Interviewer: We have a 79-residue minibinder against protein tonB2 from Burkholderiaceae.

The target sequence is: MDLAAPKNVARLSCNIAQPDYPAMSRRRGETGTTLVKLTVGVSGKIESVALQKSSGSSRLDDAALDAVRSSACTPYKENGEAIRATATVPFVFSLND

The starting design is: HGILLRKFLKMKEEGKKEVHIPIGNWSLWIYAYKKGRYTVLLFDEDEYEEMKFTEEEAIRFLEALDEYLKERGLADLIQ

Modelled complex:
């Protein structure tokens, strides 16, 4: 009903899928942090997924974007009313020893 | 302890690998990537800082940030 711009919030109610560390990235020692911006509609559906900040590797960034696209969210509610909302989710890709 | 430090210590006590602490429009995000080593992210829509810390460095940083927010009357922004 309301086509107003989504509200930017610190946290959404989502089960964010963990990205798979791409095998080629692991072999090449690629690391970094990807920031993904997502918008959730009043129904809880993910309406958009966008790269906010690149890790420096398109492979890592694509893994993070895919994880968000496969995630599940519920409506963001403010005072009992579902509204369109956007938030940023970081993905830290590091190689553990 | 300040609020941010207590949340970090609780993350460790519970064995969690990460915690996200909203602070007004900013997000503080802490990730344990191996024993005693932490990635600390502080970001909003426009700005981004990433720091890699030992446990002692993370504690000192969080103590300083807690004090900074308290001094400015902004501690209530911490969720």

How does it sit?

Designer: Every structure and outcome here is a computed prediction, with nothing measured experimentally. The binder lays its strands across the target. Its W29, Y31, L41 and F43 cover a largely nonpolar patch around target P90 and V92. On its first strand, H20 and P22 meet the target loop carrying A10 and R11. On its fourth, Y48 rests against target L35 and K53, and E50 hydrogen-bonds to target T33.

Interviewer: What happens with H20Q and I21T, on the binder's first strand?

Designer: The pair is predicted to impair binding. H20 lies against target R11 and makes a backbone hydrogen bond with it, while I21 only grazes it. The variant cannot be placed reliably, so neither change can be singled out.

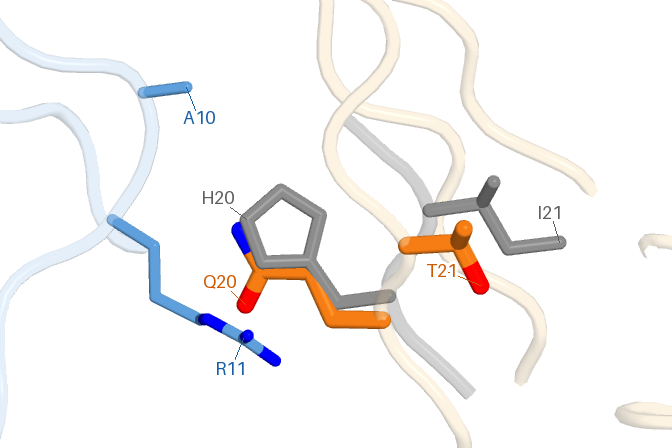
H20Q and I21T near target A10 and R11, with old side chains gray, new ones orange and target residues blue. Dashes in these pictures mark polar contacts in a single prediction; the text counts only contacts that most of the models share.

Interviewer: And Y48W with E50F, on the fourth strand?

Designer: Predicted binding is far weaker, with no dependable pose. Tryptophan adds bulk where Y48 meets target L35 and K53, and phenylalanine cannot make E50's hydrogen bond to target T33. Either could be responsible.

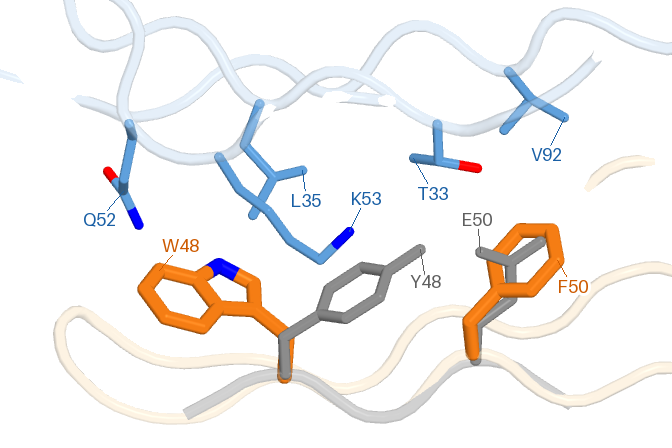
Y48W and E50F laid onto the earlier pose, beside target T33, L35, Q52, K53 and V92.

Interviewer: How does W29F with Y48D fare?

Designer: Predicted binding is about the same, so the start remains the working design. On the second strand, F29 keeps tryptophan's contact with target P90 but loses target V92. D48 still lies against target L35 and K53 and adds a salt bridge to that lysine. Gain and loss may cancel, or both may be minor.

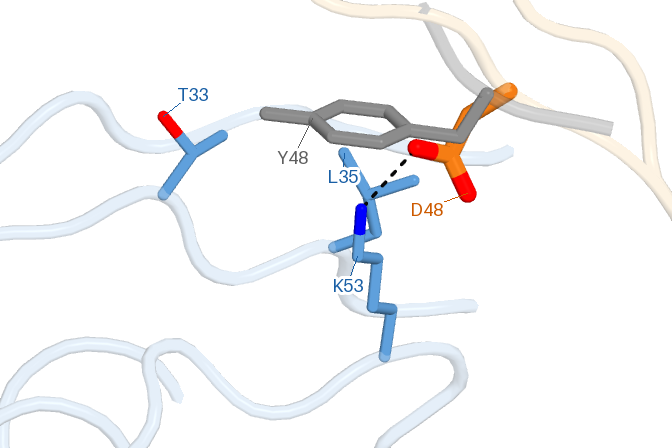
Y48D beside target T33, L35 and K53.

Interviewer: What about E50D alone?

Designer: It is predicted to bind far more weakly. The pose becomes uncertain, although aspartate keeps the charge and is only one carbon shorter. That suggests reach matters, perhaps for the hydrogen bond to target T33.

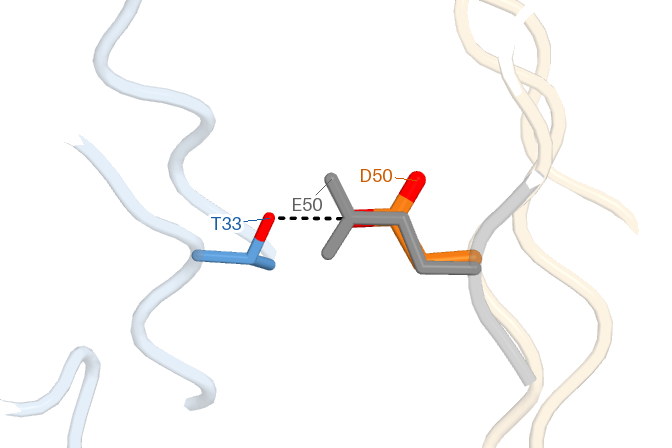
E50D beside target T33.

Interviewer: The next step is Y33L, on the binder's second strand.

Designer: That is predicted to improve binding greatly, and it joins the working design. The tyrosine only brushes target S94 and N96, and the leucine brushes just S94, while binder K34 gains contact with target D97. A smaller side chain may let this edge settle, but such light contacts don't fully explain the gain.

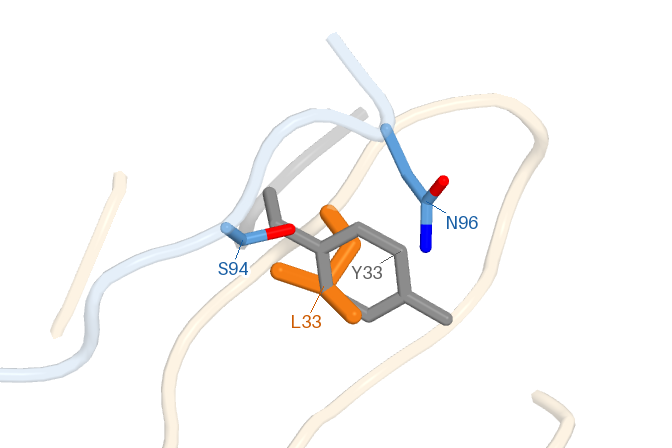
Y33L beside target S94 and N96.

Interviewer: And E47D, on the fourth strand?

Designer: Predicted binding hardly moves, and E47 stays. Neither acid holds a lasting contact with the target, which may be why shortening is tolerated here, unlike at binder position 50.

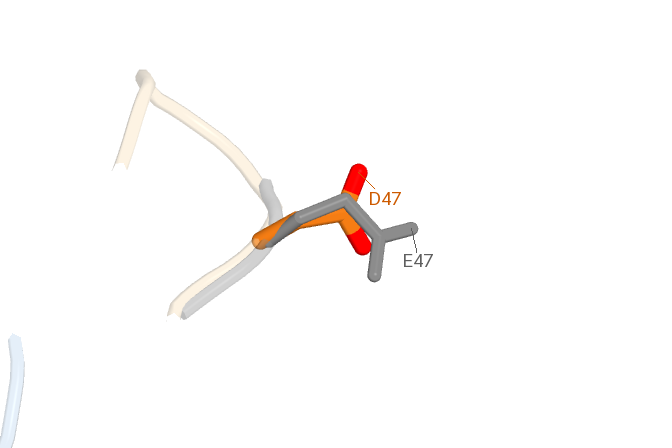
E47D, with no target residue close enough to draw.

Interviewer: What do E18A and Y31F do together?

Designer: The variant is predicted to bind much more tightly, and both changes carry forward. Binder position 18, on the first strand, has no persistent target contact before or after. On the second, Y31 touches target V92, whereas F31 reaches target P90 too. Removing the hydroxyl plausibly suits this nonpolar patch, though E18A may contribute. Binder E45 stops packing against target N8 but keeps its hydrogen bond.

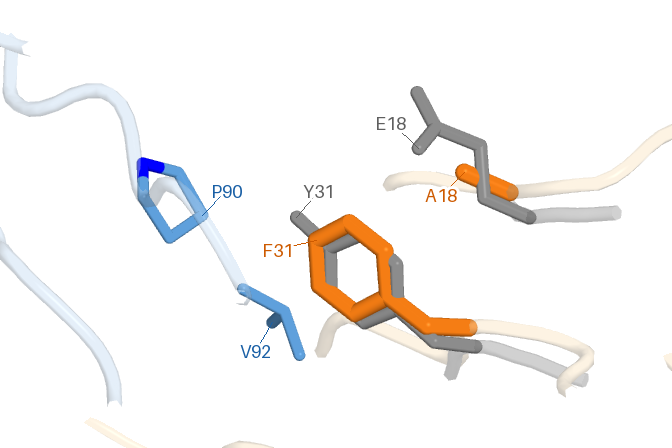
Y31F and E18A, with target P90 and V92.

Interviewer: Then F31W, a larger ring there?

Designer: It is predicted to impair binding severely. Tryptophan keeps target P90 and V92 and adds target F91, but the binder shifts. Its I23 and N25 pick up target P6 and K7, while its P22, K34 and L41 lose target A10, N96 and T33, respectively. The ring seems too big for the earlier fit.

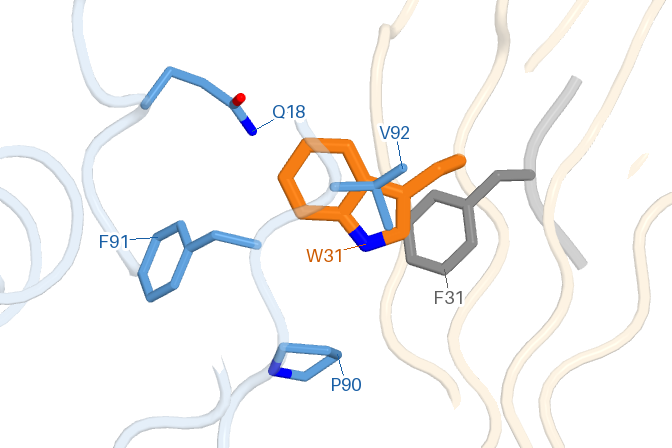
F31W among target Q18, P90, F91 and V92.

Interviewer: How about K34H with F43S?

Designer: Much weaker binding is predicted. H34 touches target N96, as K34 does in the working design. On the third strand, however, F43 covers target L35, T88 and P90, and serine holds none of them. The binder moves: its L41 leaves target T33, its E45 packs against target N8, and its E50 forms a salt bridge with target K53. Losing the ring is a plausible cause, though it isn't isolated.

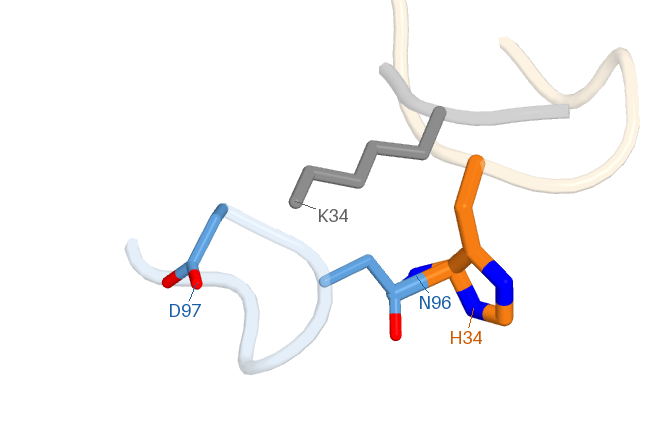
K34H beside target N96 and D97.

Interviewer: And E45D with E50L?

Designer: This pair is predicted to bind far more weakly. E45, in a binder loop, hydrogen-bonds to target N8, as E50 does to target T33. One change shortens a side chain and the other removes the polar group, so both bonds are at risk, but there is no trustworthy pose to inspect.

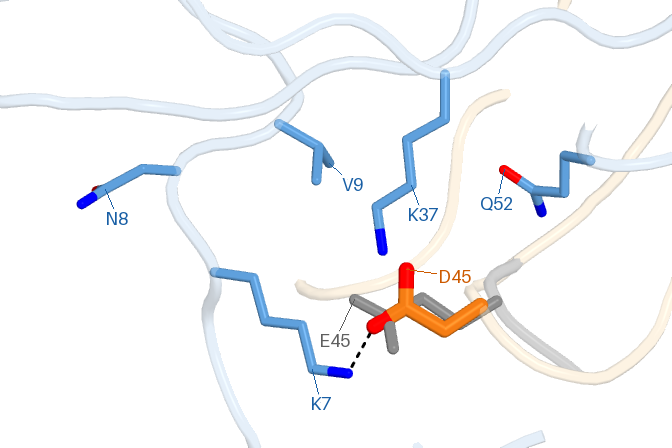
E45D near target K7, N8, V9, K37 and Q52.

Interviewer: What does P22G do on the first strand?

Designer: It is predicted to impair binding. Proline sits against target A10 and R11, which glycine scarcely reaches. Binder H20 gains a hydrogen bond to the target A10 backbone and contact with target R11, apparently without making up the loss. Glycine may also loosen the strand.

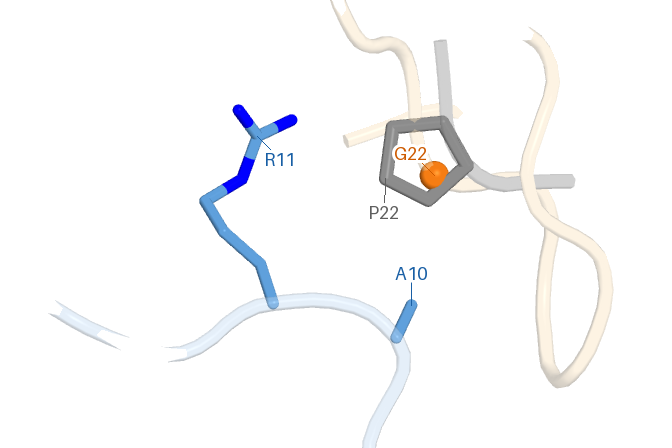
P22G beside target A10 and R11.

Interviewer: And P22Q with W29L?

Designer: Together they are predicted to impair binding sharply. They remove the proline lying on target A10 and R11 and the aromatic ring on target P90. Where the variant sits is unclear, as is each change's share.

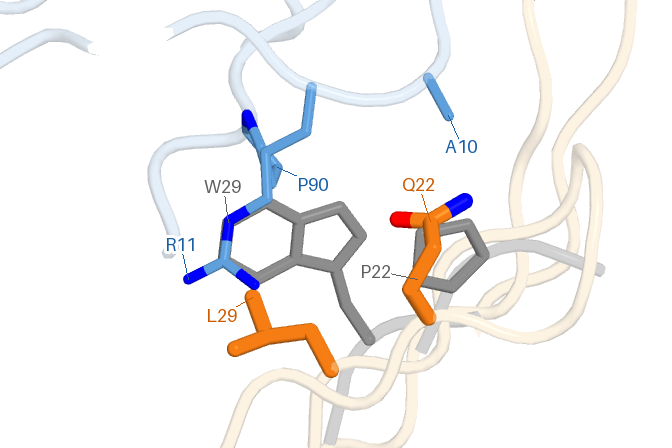
P22Q and W29L with target A10, R11 and P90.

Interviewer: The next step replaces two acids, through D44N and E45H.

Designer: Predicted binding is essentially unchanged, so neither is kept. N44 retains the third strand's backbone hydrogen bond to target Q52, and H45 rests against target N8 in place of a hydrogen bond. Neither negative charge appears essential.

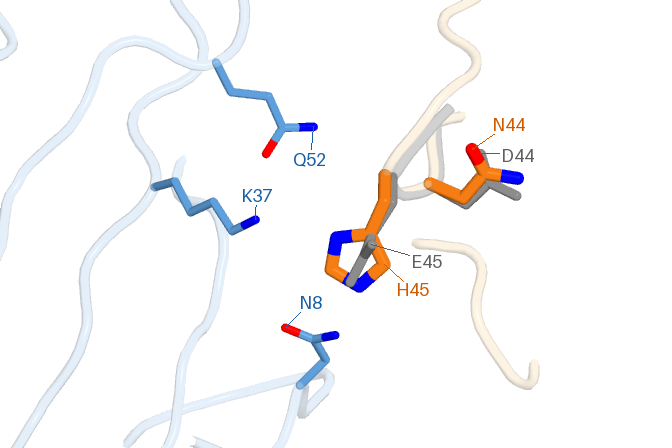
E45H and D44N near target N8, K37 and Q52.

Interviewer: What about K34N with L41E?

Designer: The prediction is far weaker binding, without a settled pose. K34 touches target N96, and L41, on the third strand, sits against target T33 and P90. Burying a charge in the leucine's place could be costly, though K34N may matter too.

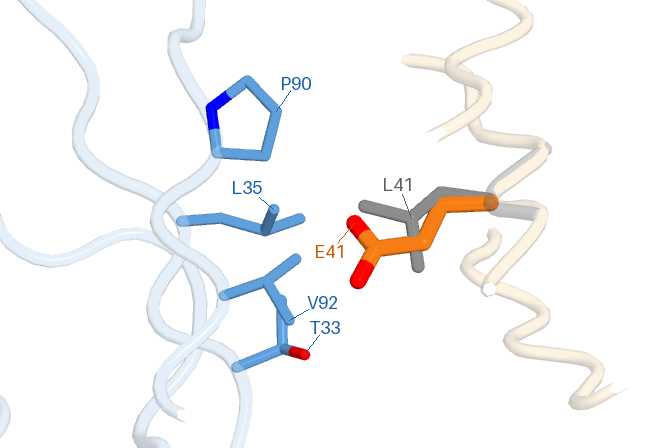
L41E laid onto the earlier pose, beside target T33, L35, P90 and V92.

Interviewer: And F31L with Q79Y, the latter at the binder's tail?

Designer: That variant is predicted to bind much more weakly. L31 loses target P90 and only skims target V92, suggesting leucine cannot fill the ring's space. Q79 grazes target A10 and Y79 has no stable contact, a smaller difference that could still contribute.

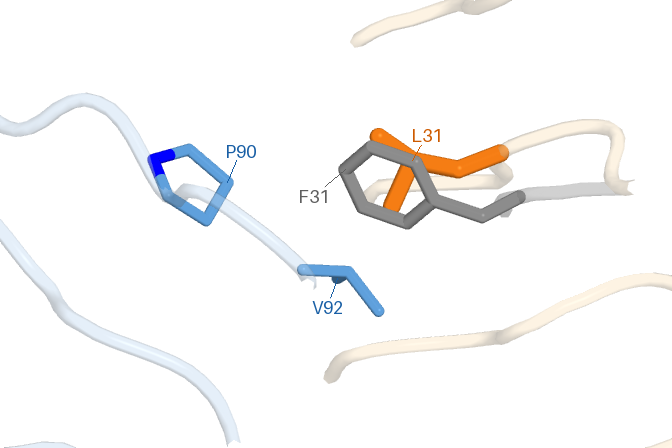
F31L beside target P90 and V92.

Interviewer: How do L33Q and Y48N fare?

Designer: They are predicted to impair binding. Q33 lightly touches target V92 and S94, where L33 brushes target S94 and N96. N48 keeps target K53 but loses target L35. That loss may matter, since the earlier D48 variant keeps both, but the two changes aren't separated.

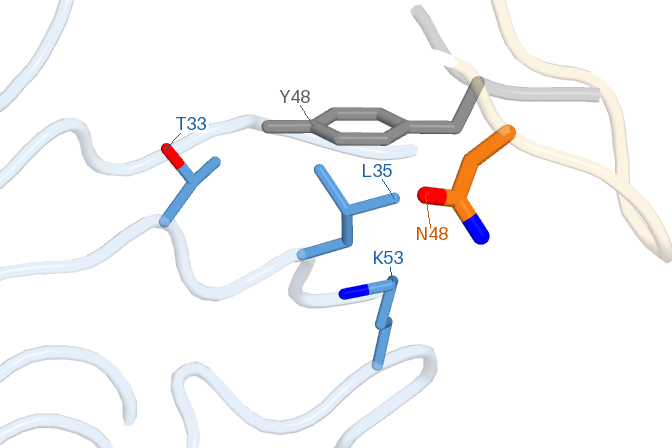
Y48N beside target T33, L35 and K53.

Interviewer: And F43N with Y48K?

Designer: Far weaker binding is expected, and the placement is unreliable. Asparagine removes the ring covering target L35, T88 and P90, while lysine brings a positive charge near target K53. Lost packing and repulsion are both plausible.

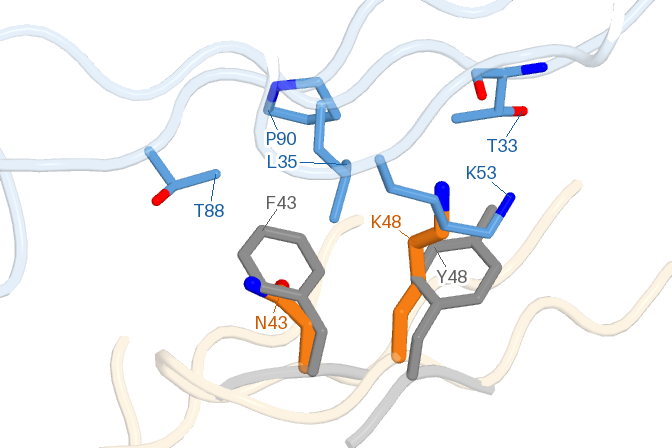
F43N and Y48K laid onto the earlier pose, with target T33, L35, K53, T88 and P90.

Interviewer: What happens with H20E and F31Y?

Designer: The pair is predicted to impair binding greatly. E20 keeps the backbone hydrogen bond to target R11 and adds packing and a salt bridge there, and binder S27 bonds to the target A10 backbone. But binder Y31, L41, F43 and D44 lose target P90, T33, L35 and Q52, respectively. This fits a preference for phenylalanine at position 31, although H20E could also disturb the fit.

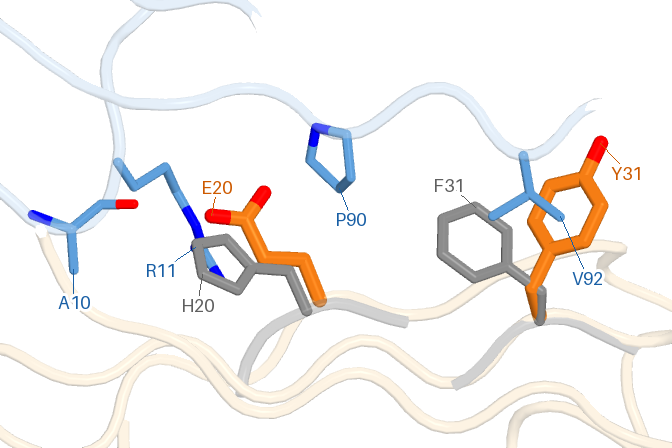
H20E and F31Y with target A10, R11, P90 and V92.

Interviewer: Which design comes out best?

Designer: The one carrying E18A, Y31F and Y33L. It is predicted to bind far more tightly than the start, with a confidently modelled interface.

Its sequence is: HGILLRKFLKMKEEGKKAVHIPIGNWSLWIFALKKGRYTVLLFDEDEYEEMKFTEEEAIRFLEALDEYLKERGLADLIQ

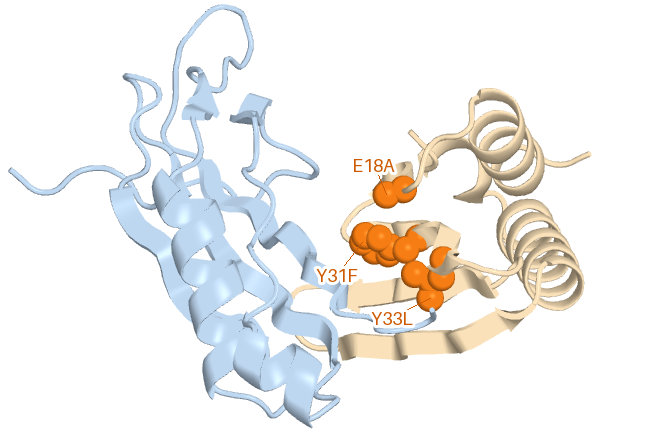
The final complex, with the target pale blue, the binder pale orange and the side chains changed by E18A, Y31F and Y33L as orange spheres.

Interviewer: So what does this target want from a binder?

Designer: The predictions favor a nonpolar cluster around target P90, made of binder W29, F31, L41 and F43. Position 31 looks sensitive to size and polarity, with phenylalanine the best tried. At the edges, they favor proline at 22 against target A10 and R11, leucine over tyrosine at 33, and glutamate at 50, long enough to reach target T33. Binder position 48 seems to need contact with target L35 and K53, which tyrosine or aspartate can supply. Positions 20 and 44 provide backbone hydrogen bonds, and 44 and 45 tolerate some neutral polar replacements.

They argue against tryptophan at 31, glycine at 22 and shortening E50 and, less certainly, against polar or charged residues at 41 and 43. New contacts at the rim don't appear to compensate for a disturbed central fit.